Side-chain recognition between a nanobody and a Methylobacillus phosphatase-like domain

A glutamate projected from a helix of the target, its charge set among alanine and leucine side chains next to an exposed strand. The target was the beta-lactamase hydrolase-like protein phosphatase-like domain-containing protein from Methylobacillus, and the binder was a nanobody. All structures and outcomes described here came from computation, with no experimental measurement.

Target sequence: MTLTTNTFSDKFSSCPQLTVEQVADAAAAGFKTIINNRPDGEGGAEQPRSEDIRQAAEAHGLRYVHIPVVPGQMTPAQVEELAALLPSLPTPILGFCKLGTRAVNIYQQALARSPQS

Starting nanobody: EVQLVESGGGVVQPGGSLRLSCVASRIISSIFAMAWYRQTPGNQRDWLATIIIDGAANYADSVKGRFTVSRDNAKNTVYLQMNSLRPEDTALYYCRDVERGYWGQGTLVTVSS

Backbone model:
Amino acid sequence: MTLTTNTFSDKFSSCPQLTVEQVADAAAAGFKTIINNRPDGEGGAEQPRSEDIRQAAEAHGLRYVHIPVVPGQMTPAQVEELAALLPSLPTPILGFCKLGTRAVNIYQQALARSPQS
Amino acid sequence: EVQLVESGGGVVQPGGSLRLSCVASRIISSIFAMAWYRQTPGNQRDWLATIIIDGAANYADSVKGRFTVSRDNAKNTVYLQMNSLRPEDTALYYCRDVERGYWGQGTLVTVSS
Repeated sequence: MTLTTNTFSDKFSSCPQLTVEQVADAAAAGFKTIINNRPDGEGGAEQPRSEDIRQAAEAHGLRYVHIPVVPGQMTPAQVEELAALLPSLPTPILGFCKLGTRAVNIYQQALARSPQS
Repeated sequence: EVQLVESGGGVVQPGGSLRLSCVASRIISSIFAMAWYRQTPGNQRDWLATIIIDGAANYADSVKGRFTVSRDNAKNTVYLQMNSLRPEDTALYYCRDVERGYWGQGTLVTVSS
């Protein structure tokens, strides 16, 4: 199965909803961290559960973070949580939600808030 | 599956101290990051601090210098040491497993004279 990503920088790319199988593709492509920005249940029964993706990420040695963002309702607290994590997350990072847009948006805001390294 | 239980909340006078505990049902050394939040009625939860598996910690500006997060892997526990407490610190305090997205049930802190 092919993984298509939108590259934001050498440290961050986004994609639509990952399948469990695509986690292996993300590892093979060199990603070290997966960020899931999609609430469980948003896409109904066909949406992979965060826990299933997390287990696949762990099996491939990837770091995993779940910060679910409801569409149009990203909060400052979510941005601050990600900003606090960014210095400790191995790069490159693959962020996803339904379409990838929330993942890019929260990453951009978190990056602006991260301490200088 | 991780279950998180906060404890240590209570009533304290302004200027006082409390230490909150968050006990995880899994070995804490396998949990990448734990965060503390607080919430007042009618408001969204505010992020306070995060501690990473390697011990690194980050804090919201509102609590820097007063609050310290730590972890004790032998006890499967993350702590929030709260010093110089103010009435505006009155809230329900939650811990969160950042990797899995799970929340504890919360522990109430009341700071009043």

Residues were numbered sequentially along each chain, not by an antibody scheme. In the starting model, that glutamate, target Glu81, accepted a hydrogen bond from the binder's framework Tyr37 and formed a salt bridge with Arg96 of CDR3, the third binding loop. Framework Trp47 lay along the same helix, while CDR3 hydrogen-bonded to the strand backbone at target His66. This nanobody was the first working design, the best so far, on which each mutant was built and against which it was judged.

The mutant carrying F32D in CDR1 and R100E in CDR3 was a far poorer predicted binder. Binder Phe32 had rested against target Arg63 and Leu89, and binder Arg100 against the like-charged target Arg54. Acids might have seemed suited to those arginines, but the mutant could not be placed reliably. Loss of the phenyl ring's packing may have outweighed any attraction.

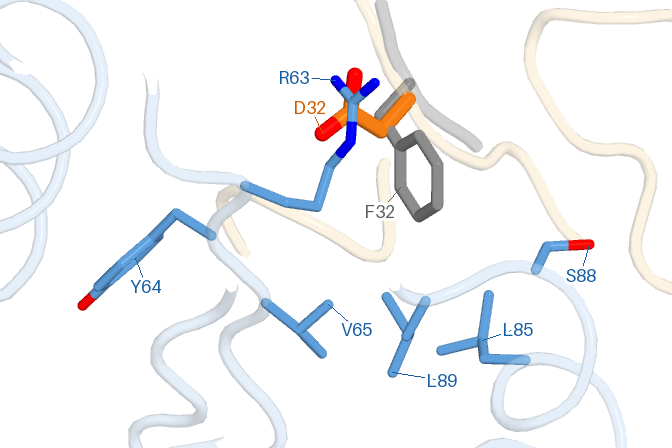
F32D is overlaid on the earlier pose near target Arg63 and Leu89, with the old side chain gray, the new one orange and target residues blue. Dashes in these pictures mark polar contacts in a single prediction; the description keeps to bonds found in a majority of the models.

Pairing F32Y with V98F in CDR3 gave a much poorer predicted binder. Binder Val98 had joined target His66 in a main-chain hydrogen bond, with its side chain against target Glu81 and Leu85. No dependable pose emerged. A ring at position 98 may have been too bulky, although its effect could not be separated from that of the new hydroxyl at 32.

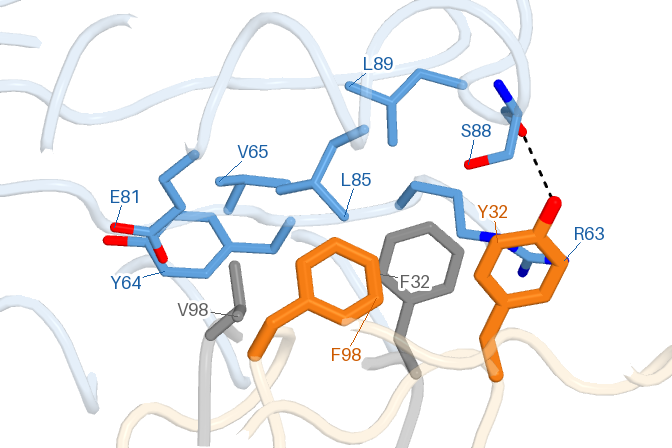
V98F and F32Y are shown with target Arg63, Val65, Glu81, Leu85 and Leu89.

With R26P in CDR1 and I52L in CDR2, the nanobody was a far poorer predicted binder. Its Arg26 had made no consistent contact, whereas its Ile52 had leaned on target Ser88. The mutant's placement was uncertain. Proline restricts a backbone and leucine branches differently from isoleucine, but the contacts did not show whether either mattered.

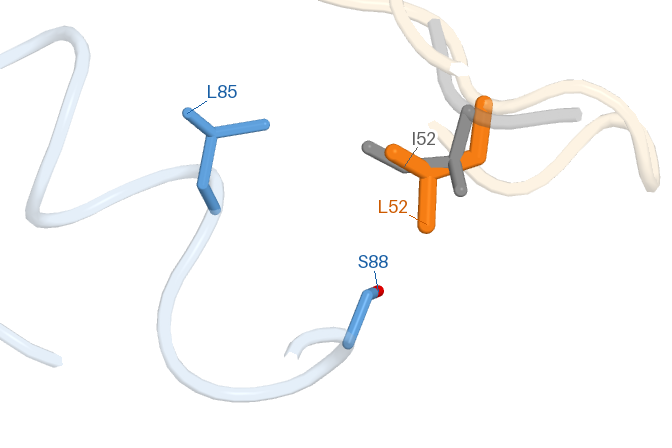
I52L is superimposed on the earlier pose beside target Leu85 and Ser88.

The CDR3 mutations R96Y and V98R produced a much poorer predicted binder. Binder Arg96 had linked helix and strand, pairing with target Glu81 and hydrogen-bonding to the backbone of target His66. Tyrosine cannot form that salt bridge, and an arginine at the formerly nonpolar position 98 apparently did not stand in for it, since no convincing complex formed.

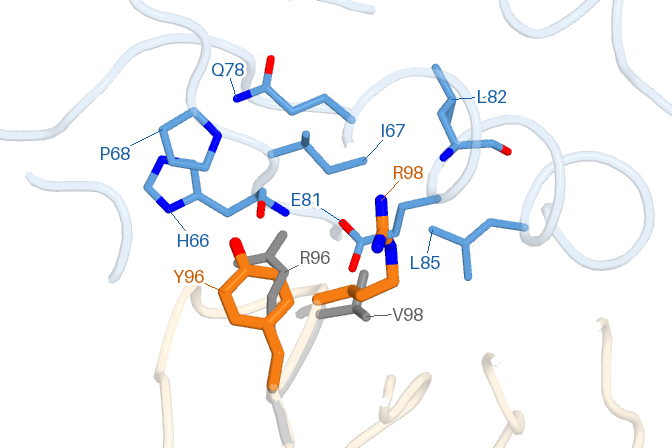
V98R and R96Y are laid onto the earlier pose near target His66, Glu81 and Leu85.

Combining F32D with R100Y made a far poorer predicted binder. Tyrosine removed the positive charge facing target Arg54, yet the nanobody found no clear seat. The feature shared with the first mutant was a small, charged aspartate where a ring had met target Leu89, a plausible but unproven cause.

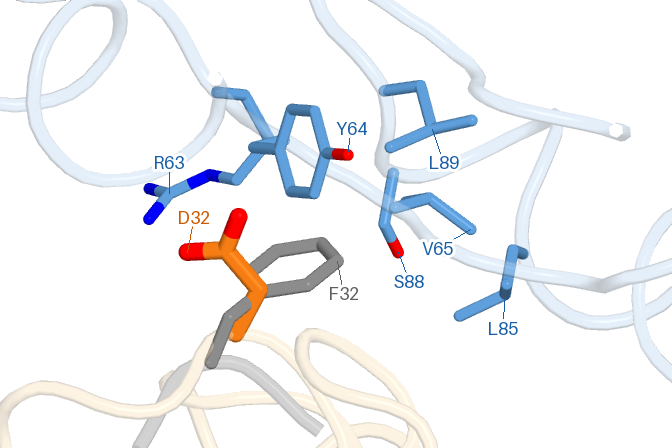
F32D appears in the earlier pose among target Arg63, Val65, Leu85 and Leu89.

A33T in CDR1 together with R100M yielded a much poorer predicted binder. Binder Ala33 had only grazed target Leu85, and methionine offered target Arg54 a long neighbour without a charge. Neither change looked severe, so the old contacts did not explain why the pose became unreliable.

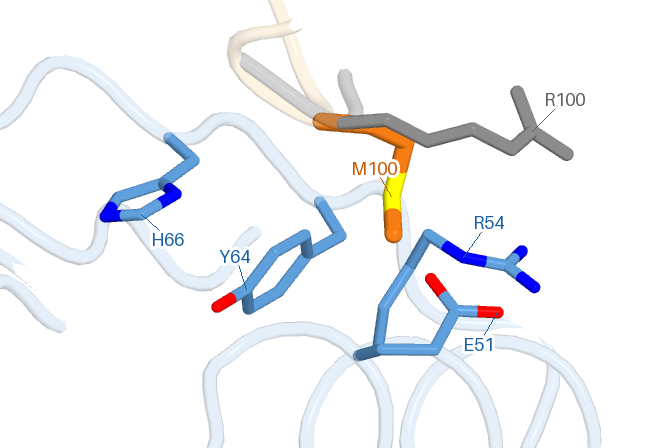
R100M is overlaid on the earlier pose with target Glu51, Arg54, Tyr64 and His66.

The mutant with F32I and V98N was a far poorer predicted binder. Isoleucine shortened the side chain that had reached target Arg63 and Leu89, and asparagine put a polar amide where valine had met target Leu85. No trustworthy pose remained, perhaps because both mutations reduced the nonpolar surface available for packing.

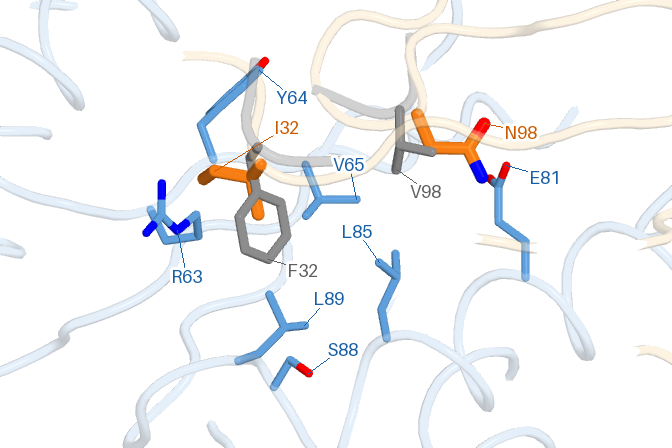
V98N and F32I are placed in the earlier pose near target Val65, Glu81, Leu85 and Leu89.

V98R with R100Q gave a poorer predicted binder. The nanobody left its position at target His66 and Arg54 for a different one, where its Arg98 hydrogen-bonded to the backbone of target Ser114. Its Gln100 hydrogen-bonded to target Asp10 and lay against Lys11. This new interface apparently did not repay the loss of the original.

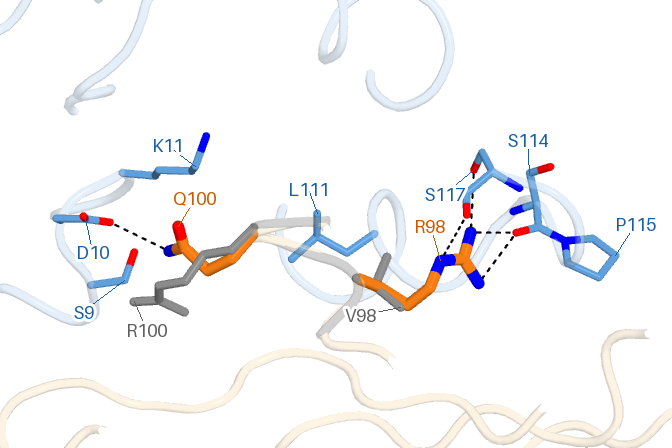
V98R and R100Q are shown near target Asp10, Lys11 and Ser114, with the old binder laid onto the new pose.

F32Y combined with E99L in CDR3 left predicted binding about the same. Binder Glu99 had formed a salt bridge with target Arg54 and rested on target Tyr64. In a different pose, Leu99 instead met target Phe8, Tyr107 and Gln108, while binder Tyr32 merely brushed Gln108. The aromatic patch may have suited leucine, but the mutant offered no clear gain, and the starting nanobody remained the working design.

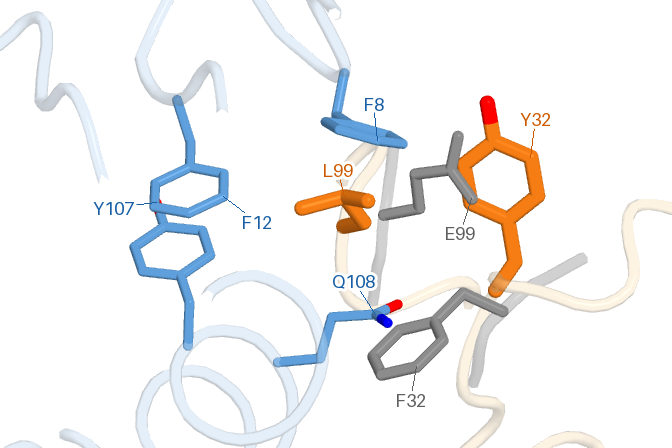
E99L and F32Y appear with target Phe8, Tyr107 and Gln108, the old binder superimposed on the new pose.

Introducing R96H and E99N made the nanobody a much poorer predicted binder. The original side chains had paired with opposite charges on target Glu81 and Arg54, respectively. Their shorter, largely neutral replacements could probably not maintain that pairing, and the model settled on no reliable arrangement.

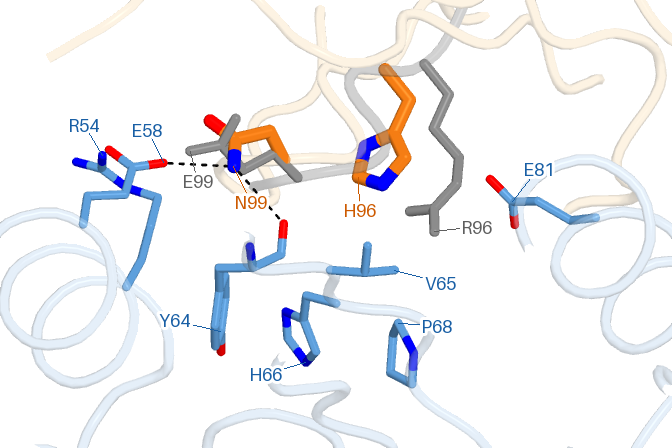
E99N and R96H are shown with target Arg54, Tyr64, His66 and Glu81.

The I52M and R100L mutant proved a far poorer predicted binder. A flexible methionine replaced the branched side chain beside target Ser88, and leucine replaced the arginine beside target Arg54. With no credible pose to inspect, the loss could not be assigned to either mutation.

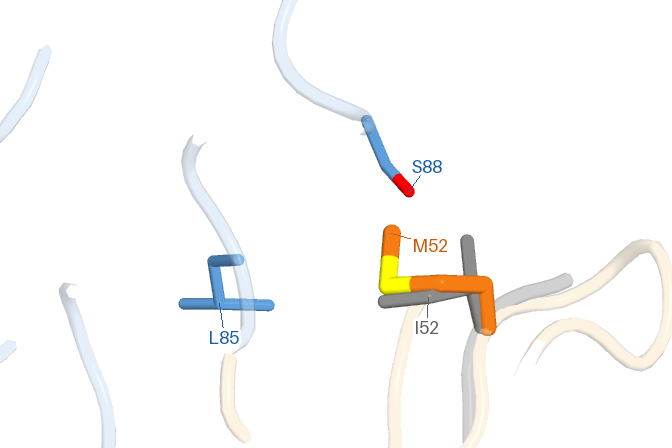
I52M is laid onto the earlier pose next to target Leu85 and Ser88.

N58Y in CDR2 together with G101N in CDR3 yielded a far better predicted binder. Binder Tyr58 lay on target Ala84, as the asparagine had, but offered a broad aromatic face to its methyl group. Where binder Gly101 had scarcely reached target His66, Asn101 packed against it and hydrogen-bonded to target Asp40. Fuller coverage of helix and strand probably helped, though neither mutation was tested alone.

Elsewhere, binder Phe32 reached target Ser88, binder Asp61 made a backbone hydrogen bond with target Glu80, and binder Gln44 traded its contact with target Thr75 for a hydrogen bond to the backbone of target Gln73. Binder Val98 and Glu99 stopped packing against target Glu81 and Arg54, respectively. This mutant became the working design.

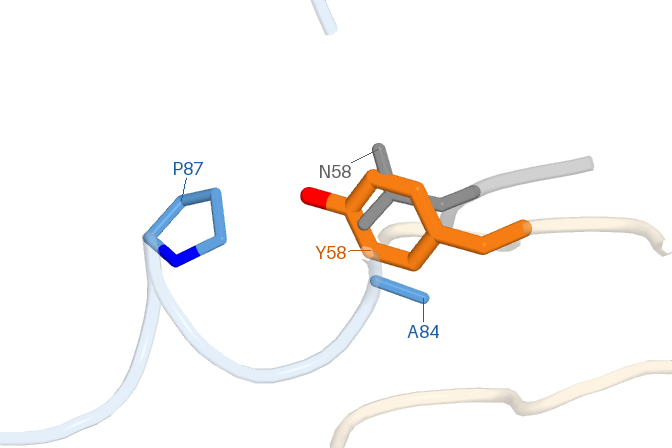
N58Y is shown beside target Ala84 and Pro87.

On this background, F32Y and R100N gave a much poorer predicted binder. Binder Phe32 had been nestled against target Arg63, Ser88 and Leu89, and binder Arg100 had formed a salt bridge with target Glu51 despite the nearby Arg54. The mutant had no well-defined pose. Losing that bridge may have contributed, as may the added hydroxyl.

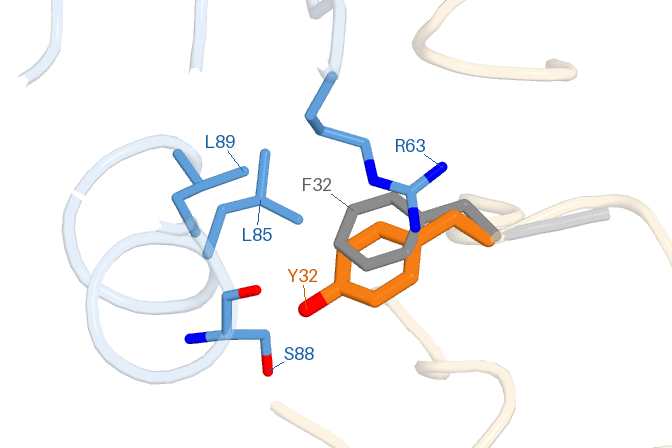
F32Y is overlaid on the earlier pose among target Arg63, Leu85, Ser88 and Leu89.

With E99M and N101L, the result was a far poorer predicted binder. In the working design, binder Glu99 had paired with target Arg63, and binder Asn101 had engaged target Asp40 and His66. The mutant adopted another pose, with Met99 against target Phe8, Phe12, Tyr107 and Gln108, and Leu101 against target Ser9 and Lys11. As with leucine earlier, a hydrophobic residue at 99 may have drawn the loop toward that aromatic patch.

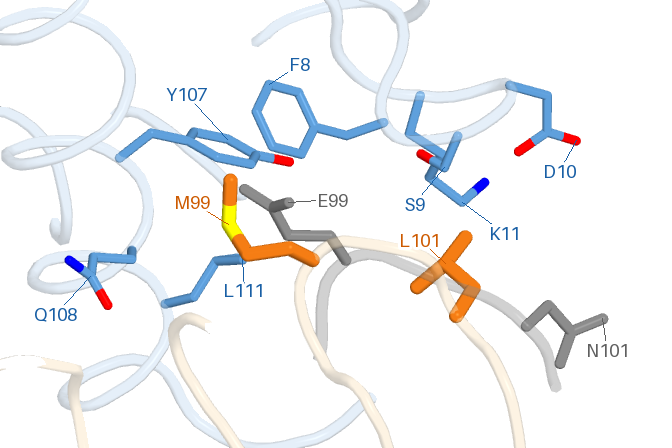
E99M and N101L appear near target Phe8, Ser9, Lys11 and Tyr107, with the old binder laid onto the new pose.

The mutant carrying A56K in CDR2 and V98I was a better predicted binder. Binder Ile98 kept the main-chain hydrogen bond to target His66 and added packing against target Val65, Glu81 and Leu85. Binder Lys56 only skimmed target Ser88, where alanine had made no steady contact. The contacts thus suggested, without proving it, that the gain came from isoleucine, which keeps valine's branching and adds a carbon.

Binder Tyr58 also gained a hydrogen bond to target Ser88, and binder Asn101 reached target Pro68. Binder Gln44 returned from target Gln73 to Thr75, while binder Asp61 lost both its hydrogen bond and its like-charge approach to target Glu80. Both mutations were carried into the working design.

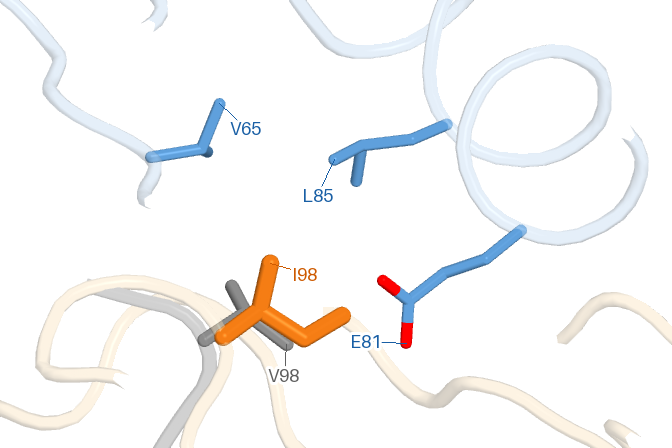
V98I is shown with target Val65, Glu81 and Leu85.

E99Q with N101M produced a much poorer predicted binder. Binder Gln99 stayed on target Tyr64 and hydrogen-bonded to target Glu58, but no longer lay against Arg54. Binder Met101 touched target His66 and Pro68, as asparagine had. Binder Arg100 gained a salt bridge with target Glu51, and binder Ile98 lost contact with target Glu81. These modest shifts did not explain so large a decline, though removing a negative charge near the target's arginines may have mattered.

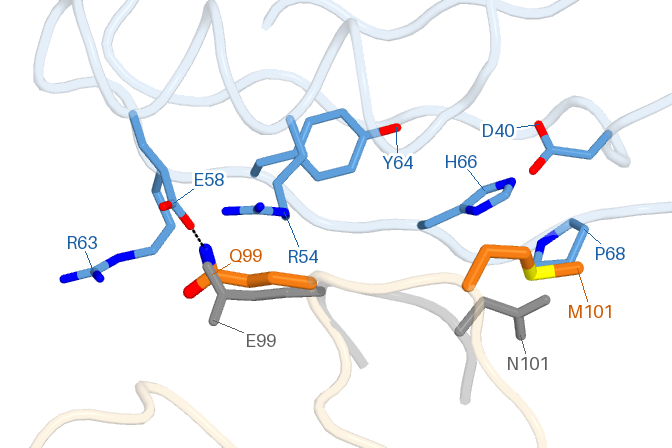
E99Q and N101M are shown with target Arg54, Glu58, Tyr64, His66 and Pro68.

Y58L and R100W made a far poorer predicted binder. Leucine lacked both the ring that had covered target Ala84 and a hydroxyl to offer target Ser88, while tryptophan put a rigid bulk at the position facing target Arg54. Either could have unsettled the complex, which was no longer modelled with confidence.

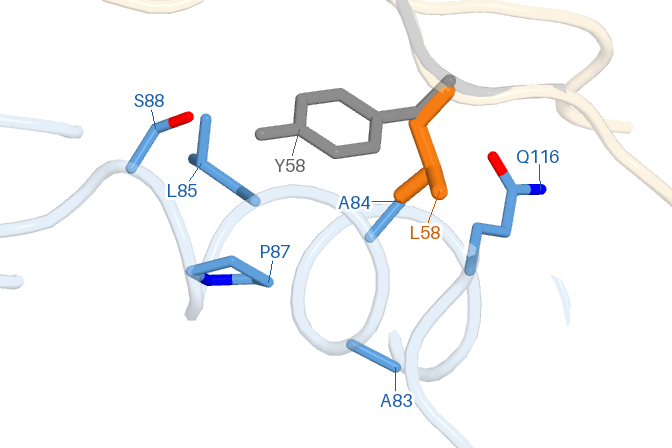
Y58L is superimposed on the earlier pose near target Ala84, Pro87 and Ser88.

The best design overall carried A56K, N58Y, V98I and G101N. It was a far better predicted binder than the starting nanobody, and its interface was modelled with confidence.

Final nanobody: EVQLVESGGGVVQPGGSLRLSCVASRIISSIFAMAWYRQTPGNQRDWLATIIIDGKAYYADSVKGRFTVSRDNAKNTVYLQMNSLRPEDTALYYCRDIERNYWGQGTLVTVSS

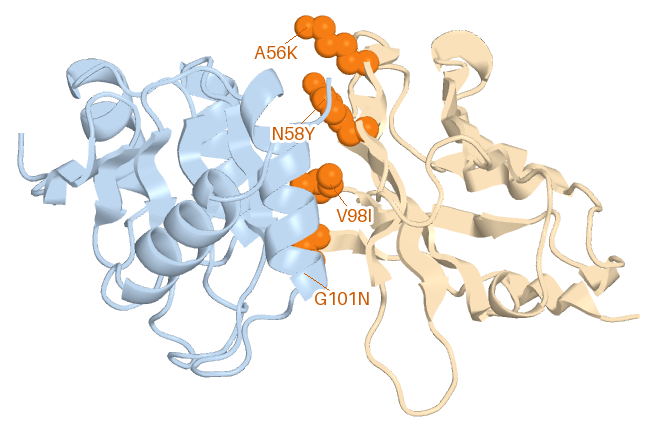
The whole final complex is shown with the target pale blue, the binder pale orange and the side chains that differ from the start as orange spheres.

Taken together, the predictions favored a binder that held the target's helix and neighbouring strand at once. On the helix, this meant binder Tyr37 and Arg96 as polar partners for target Glu81, Trp47 and Tyr58 as aromatic cover for target Ala84, and Ile52 beside target Ser88. Along the strand, it meant phenylalanine at binder position 32, a branched aliphatic residue at 98 with its backbone bonded to target His66, and glutamate, arginine and asparagine at 99, 100 and 101.

The predictions disfavored mutants that lost the ring at 32 or the arginine at 96, or that put an aromatic, polar or charged residue at 98. Hydrophobic residues at 99 accompanied a move to another surface, and every mutant replacing binder Arg100 was a poorer predicted binder, despite that residue's apparent charge conflict with target Arg54. Because the mutations always came in pairs, each single-position preference remained an inference. What the predictions favored most clearly was keeping the charged CDR3 residues while extending the packing around them.